Target, a DUF6894 domain-containing protein from an Alphaproteobacteria bacterium (possibly a single domain of it): MARYFFNLRSPDKFIPDTEGQEFANLVAAKEDGLIAVREILSELVKSGGVIDTSALEITDASGTVRATIPLRQALRFSAE

Starting binder, a nanobody (VHH): EVQLVESGGGLVQAGGSLRLSCVASGITLSRGGTAWYRQPPGNERDWVATIVFAFTLYADSVKGRFTVSRDNAKNTLYLQMNSLEPEDTATYYCWDLKNRIWGQGTLVTVSS

A model of the two together, with the target as the first chain:
């Protein structure tokens, strides 16, 4: 079990997660992080919002970034 | 037993304020996505606001008037509604993404 923090980083702002959450491992934290990114994307799409270069940063308790999930990376497109 | 219970609805005059609560029991509210929806009489359920960790998103129709927040110690999601308009009349539901569960709703009626 380890505590991970889910921050939203944008080019011009940073929204820290000051609470964090316990997970069995980083893989479990990343799975929840991807679900959360998809939720943000869903609401942005429905509202006509901009999908910019924001990313979800997952840090451990020491503040070390262990994973980054760009909002755009959670979108899948067909090959051309 | 797993449930979400909304409260705080009622009759209020246009321009007034209400604070809705959604208390979870049997589960912990998902930090990675919880939301408020509303269903106006005779209409589809519409999205109102979402909170993901510390990030909040709002429908254009409520932006600047409504504020979503979460108190994890109380396992409760809140919706502060200010400057209410008759068009805000609806049954308000909370939704928890990870557990895929709806509350039973609380009715808000805004009179002109």
């Amino acid at each position: 079990m380890a505590r991970y923090f889910f921050n939203l980083r944008s080019p011009d702002k940073f929204i820290p997660d000051t609470e964090g959450q316990e997970f069995a491992n980083l893989v479990a934290a990343k799975e929840d992080g991807l679900i959360a990114v998809r939720e943000i994307l869903s609401e942005l799409v429905k509202s006509g919002g901009v999908i910019d270069t924001s990313a979800l940063e997952i840090t451990d308790a020491s503040g070390t970034v262990r994973a980054t999930i760009p909002l755009r990376q959670a979108l899948r497109f067909s090959a051309e | 037993e797993v449930q979400l219970v909304e409260s705080g609805g009622g009759l209020v005059q246009a321009g007034g304020s209400l604070r809705l609560s959604c208390v979870a029991s049997g589960i912990t509210l998902s930090r990675g996505g919880t939301a408020w929806y509303r269903q106006p009489p005779g209409n589809e359920r519409d999205w109102v606001a979402t909170i993901v960790f510390a990030f909040t998103l709002y429908a254009d129709s409520v932006k600047g008037r409504f504020t979503v927040s979460r108190d994890n110690a109380k396992n409760t999601l809140y919706l502060q509604m200010n400057s209410l308009e008759p068009e805000d009349t609806a049954t308000y539901y909370c939704w928890d993404l990870k557990n895929r569960i709806w509350g039973q709703g609380t009715l808000v009626t805004v009179s002109s």

The site combined a target helix, running through D32, A36, E39, I40 and E43, with hydrophobic strand residues (F6, L8, I15, L56) and an acidic loop carrying D17 and E19. Binder CDR2 covered the nonpolar part with V52, F53, F55 and L57. Around it, binder R31 (CDR1) and K98 (CDR3) formed salt bridges with target D17 and D32, respectively, and binder L97 lay against target E39. From the framework, W47 met target E43 and N72 hydrogen-bonded to target E19.

Residues are numbered sequentially along each chain, not by an antibody scheme. None of these nanobodies was made or assayed; all structures and binding effects are predictions.

## Variant 1: R31Y

With R31Y in CDR1, predicted affinity fell. The arginine had formed a salt bridge with target D17 and rested against G20 and Q21. Tyrosine kept these neighbours, reached target F6, and hydrogen-bonded to D17 and the G20 backbone. These additions apparently did not make up for losing a positive charge beside the acidic loop.

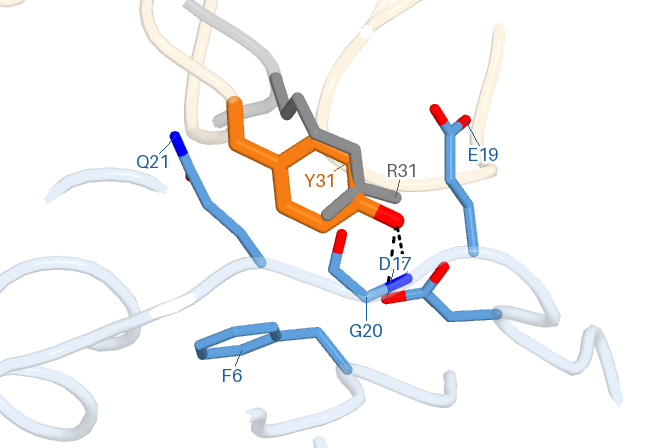
R31Y with target F6, D17, E19, G20 and Q21, showing the old side chain in gray, the new one in orange and target residues in blue. Throughout, dashed lines are the polar contacts of just the one model drawn; some don't hold up in repeat predictions, and the text doesn't count them.

## Variant 2: T50R

The CDR2 mutation T50R scored below the parent sequence. Threonine had only grazed E39 and E43 on the target helix, whereas arginine lay against both and formed salt bridges with them. The contacts did not explain the decline, although the cost of desolvating and ordering a long charged side chain may have outweighed the new pairing.

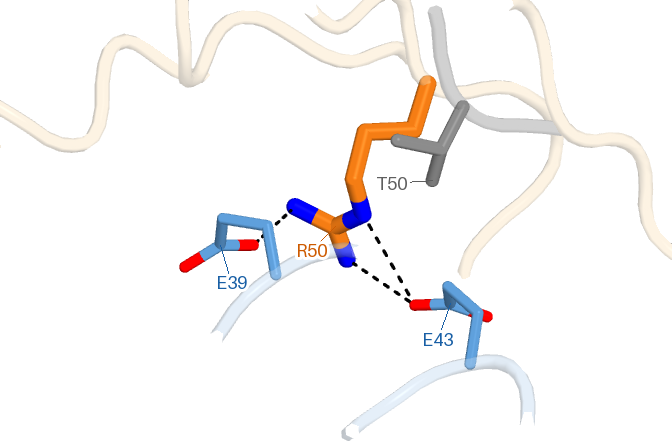
Binder mutation T50R beside target E39 and E43.

## Variant 3: R31E

R31E was predicted to diminish binding severely. The complex could not be modelled reliably, so the glutamate's contacts were unknown. In the parent arrangement, it would have replaced the salt bridge to target D17 with a negative charge near both D17 and E19, making repulsion a likely cause.

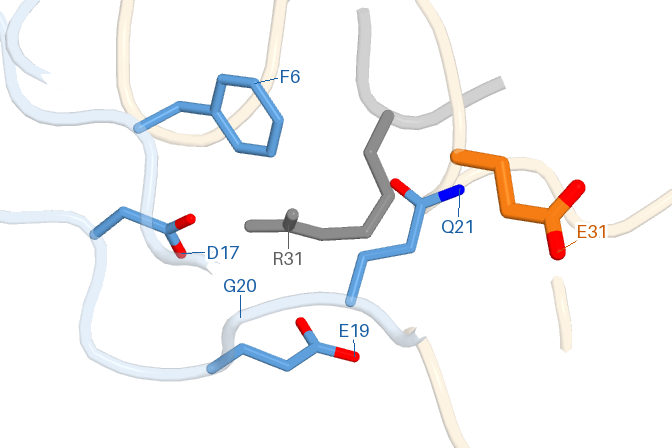
R31E laid onto the parent pose, with target F6, D17, E19, G20 and Q21.

## Variant 4: V52Y

Predicted affinity decreased with V52Y in CDR2. Valine had sat against target A36 and I40, but tyrosine only brushed A36. Elsewhere, binder Y37 gained a hydrogen bond to target E43, and binder W47 and A54 reached target S47 and D17, respectively, while binder L57 lost target E43. This rearrangement suggested that the rigid, bulky ring fitted poorly against the helix.

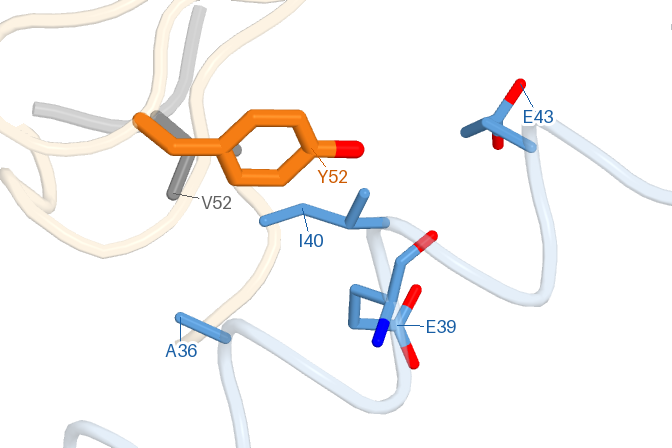
Binder mutation V52Y with target A36, E39, I40 and E43.

## Variant 5: F55M

F55M, also in CDR2, was predicted to be harmful. Phenylalanine had spanned L8 and I15 on the target strands and I40 on the helix. Methionine retained L8 and I40 but lost I15. Its flexible chain may have covered this hydrophobic patch less effectively than the ring.

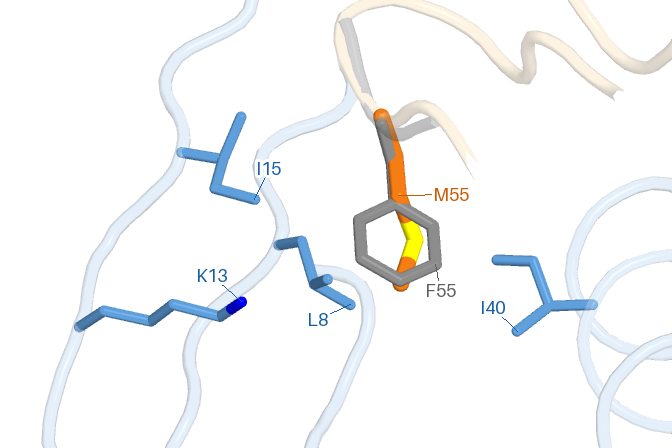
Binder mutation F55M among target L8, K13, I15 and I40.

## Variant 6: G32I+A54P+F55I

G32I+A54P+F55I scored far below the parent sequence and gave no dependable binding geometry. In the parent, binder G32 had lightly touched target A36 and E39, binder A54 had skimmed target I15 and P16, and binder F55 had covered the hydrophobic patch. Crowding at position 32 or a proline-constrained CDR2 backbone was plausible, but no single mutation could be blamed.

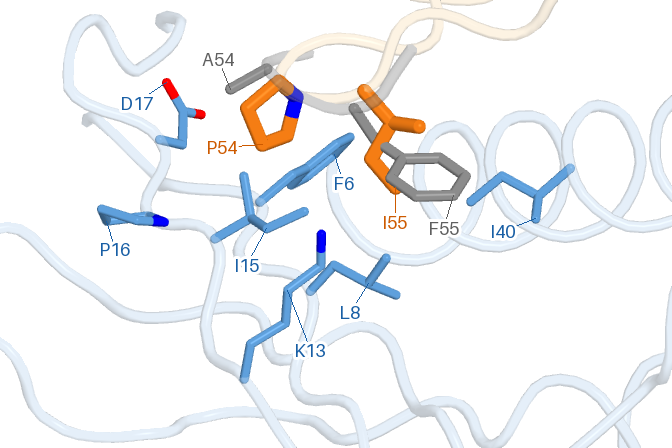
F55I and A54P with target F6, L8, K13, I15, P16, D17 and I40.

## Variant 7: T50Q+A54L+F55I

Predicted affinity fell steeply for T50Q+A54L+F55I. The binder could not be placed with confidence. These mutations enlarged two CDR2 residues that had made only light contact, T50 at the target helix and A54 near target I15 and P16, while removing the ring at position 55. Leucine may have lacked room, though the individual effects were not separable.

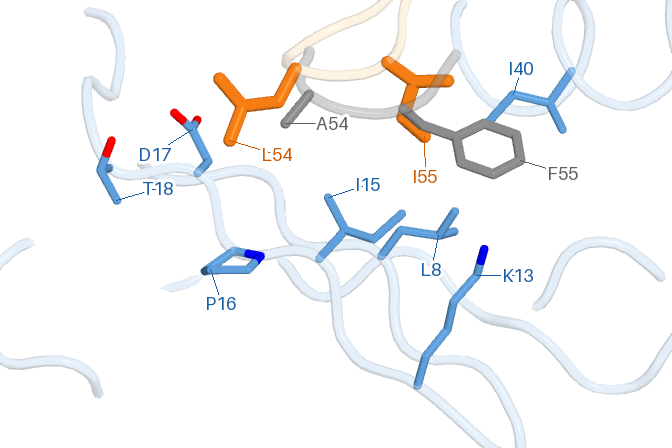
F55I and A54L with target L8, K13, I15, P16, D17, T18 and I40.

## Variant 8: R31H+L97M+K98N

The combination R31H+L97M+K98N was predicted to be very harmful, and no trustworthy complex emerged. It replaced binder R31 and K98, the salt-bridge partners of target D17 and D32, with largely neutral side chains, and altered the residue lying against target E39. Lost charge complementarity was a reasonable explanation for the set as a whole.

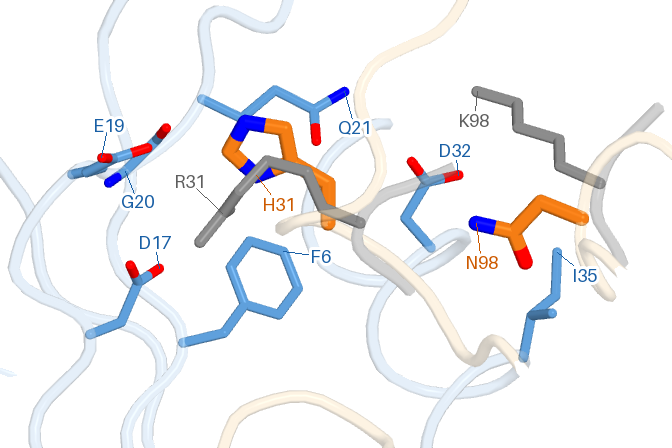
R31H and K98N with target F6, D17, E19, G20, Q21, D32 and I35.

## Variant 9: F53P

F53P in CDR2 brought a large decrease in predicted affinity. Phenylalanine had bridged the target's strands and helix by contacting F6, L56 and A36, and with proline the binding mode became uncertain. Proline probably could not fill that space and may also have distorted the loop. The starting design remained the parent sequence.

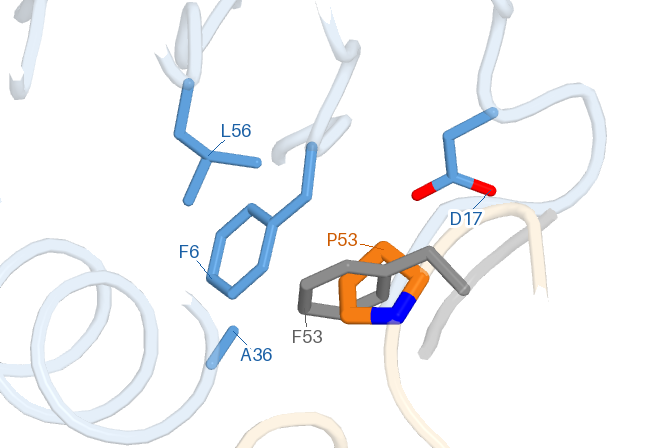
Binder mutation F53P with target F6, D17, A36 and L56.

## Variant 10: G32A

With G32A in CDR1, predicted affinity rose. Glycine had made only glancing contact with target A36 and E39, whereas alanine settled against target D32, I35 and A36. Binder V52 also gained contact with target E39. The methyl group probably filled a small gap beside the helix and may have steadied the loop. G32A was carried forward into the parent sequence.

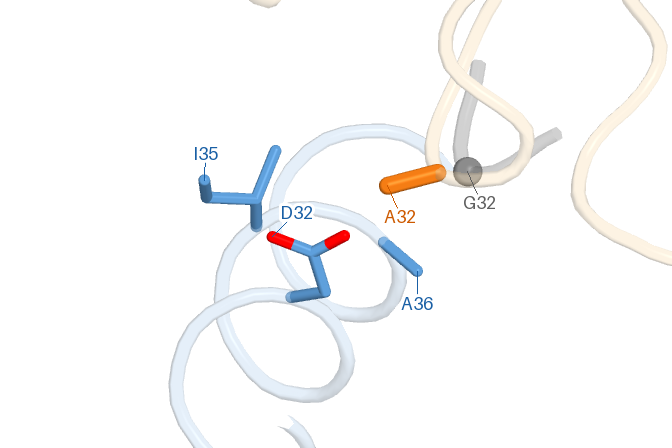
Binder mutation G32A beside target D32, I35 and A36.

## Variant 11: R31Y

R31Y, now on the G32A background, scored far below the parent sequence. Here the arginine had formed salt bridges with both D17 and E19 of the target. Tyrosine again contacted target F6, D17, G20 and Q21, with hydrogen bonds to D17 and the G20 backbone, while binder F53 and A54 gained target G33 and D17, respectively. The penalty was larger than in variant 1, perhaps because more charge pairing was lost.

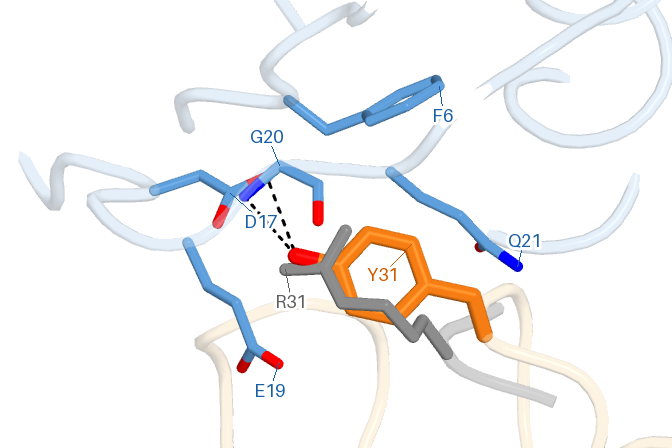
Binder mutation R31Y with target F6, D17, E19, G20 and Q21.

## Variant 12: R31K+F53Y+A54I

Together, R31K+F53Y+A54I were predicted to diminish binding greatly, leaving no reliable model of the contacts. Lysine preserved the charge facing target D17 and E19, but not arginine's hydrogen-bonding geometry. Tyrosine added a hydroxyl to the ring that had met nonpolar target F6, A36 and L56, and isoleucine added bulk beside the target loop. Any of these could have contributed.

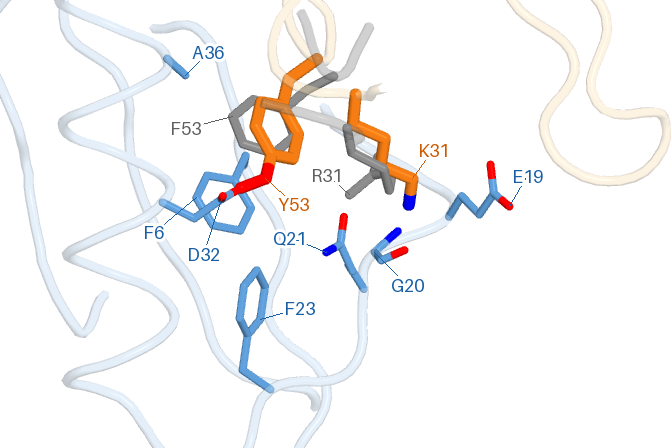
F53Y and R31K with target F6, E19, G20, Q21, F23, D32 and A36.

## Variant 13: V52M

V52M in CDR2 brought a large increase in predicted affinity. Methionine contacted the same target residues as valine: A36, E39 and I40. Around it, binder R31, F55 and L57 gained packing against target E19, L56 and I40, respectively, while binder A32, T50 and F53 lost theirs against target A36, E39 and L56.

These exchanges did not readily explain the size of the gain. A longer, flexible side chain may have followed the helix surface more closely than either valine or the rigid tyrosine of variant 4. V52M joined G32A in the parent sequence.

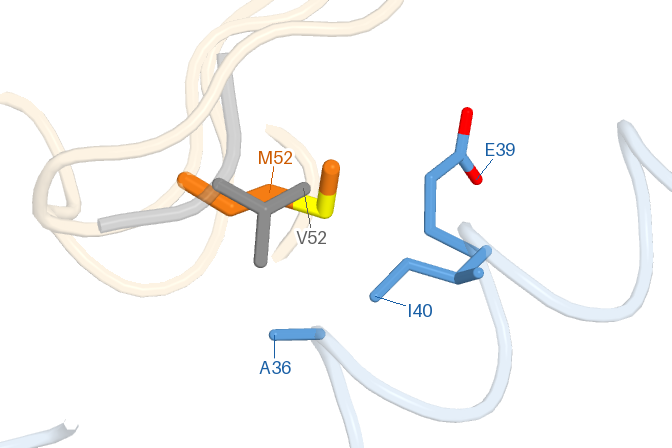
Binder mutation V52M against target A36, E39 and I40.

## Variant 14: L97I

L97I in CDR3 was predicted to be harmless, scoring about level with the parent sequence. Leucine had touched target I35 and E39, and isoleucine kept only E39, suggesting that the I35 contact contributed little. The mutation was not adopted at this step.

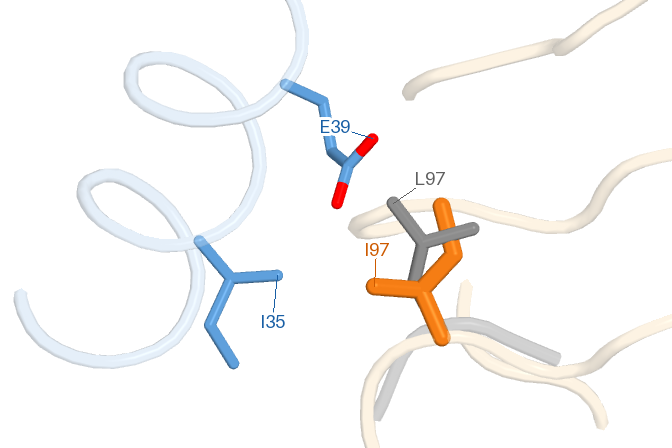
Binder mutation L97I beside target I35 and E39.

## Variant 15: T50V+F55I+L97I

T50V+F55I+L97I was predicted to boost binding. Binder V50 rested against target E39, which threonine had only skimmed, and binder N72 gained packing against target E19. Binder I55 kept target L8 but gave up I15, I40 and L56, while binder I97 again held only target E39.

Valine is similar in size to threonine but nonpolar, and may have better suited the aliphatic stem of target E39. However, neither T50V nor F55I was examined alone, and the reduced contacts at position 55 offered no explanation for the gain. All three mutations entered the parent sequence.

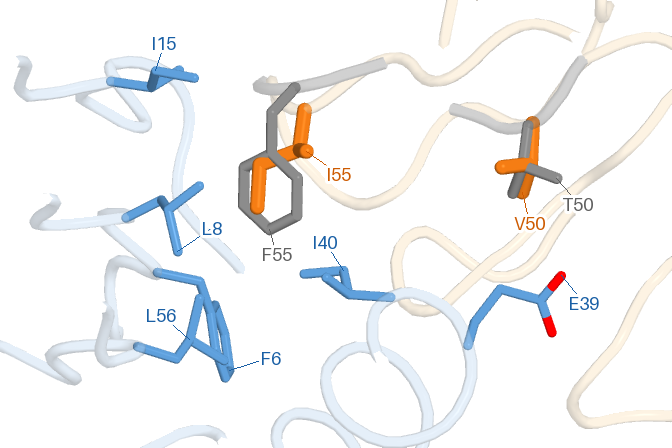
F55I and T50V with target F6, L8, I15, E39, I40 and L56.

## Variant 16: A54D

With A54D in CDR2, predicted affinity fell sharply. Alanine had sat at the edge of contact with target I15, P16 and D17, and the aspartate variant could not be positioned reliably. A carboxylate there would probably have been repelled by target D17. The parent sequence was retained.

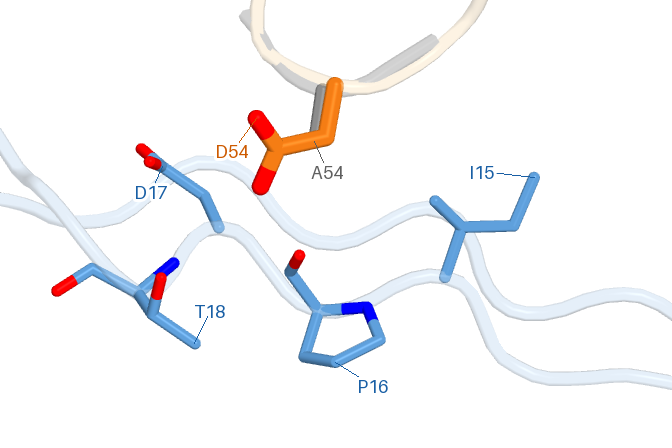
A54D laid onto the parent pose, with target I15, P16, D17 and T18.

## Final design and target preferences

The best design, G32A+T50V+V52M+F55I+L97I, scored far above the starting nanobody, and its interface was predicted with confidence.

Final sequence: EVQLVESGGGLVQAGGSLRLSCVASGITLSRAGTAWYRQPPGNERDWVAVIMFAITLYADSVKGRFTVSRDNAKNTLYLQMNSLEPEDTATYYCWDIKNRIWGQGTLVTVSS

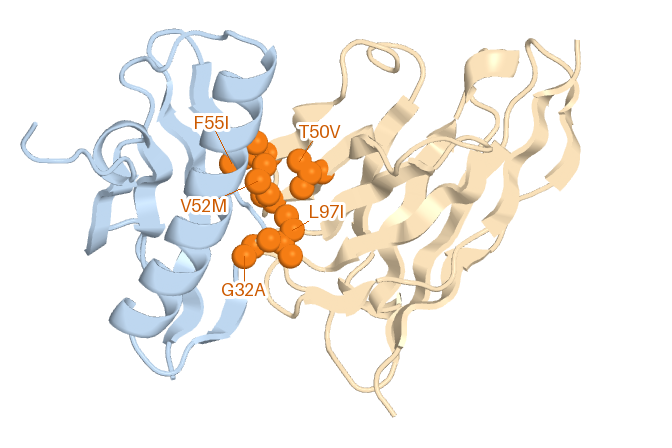
The whole final complex, with the target in pale blue, the binder in pale orange and side chains that differ from the start as orange spheres.

The predictions favored a hydrophobic CDR2 flanked by positive charges. At the centre, they preferred flexible methionine at binder position 52 against target A36, E39 and I40, alongside aromatic F53 against target F6, G33 and A36. Alanine was preferred to glycine at binder position 32, next to target D32 and I35. The branched, nonpolar binder residues V50, I55 and I97 were favored as a set, with I97 neutral alone.

At the rim, arginine at binder position 31, paired with target D17, outscored every variant that replaced it. Binder K98 kept its salt bridge to target D32, and W47, L57 and N72 of the binder remained in contact, although none of these was varied alone.

The predictions argued against tyrosine or glutamate at binder position 31, arginine at 50, tyrosine at 52, proline at 53 and methionine at 55. Position 54 appeared best left small and uncharged, though only aspartate was examined there in isolation. Overall, they favored a close nonpolar fit along the target helix and a preserved arginine at the acidic loop over simply adding contacts.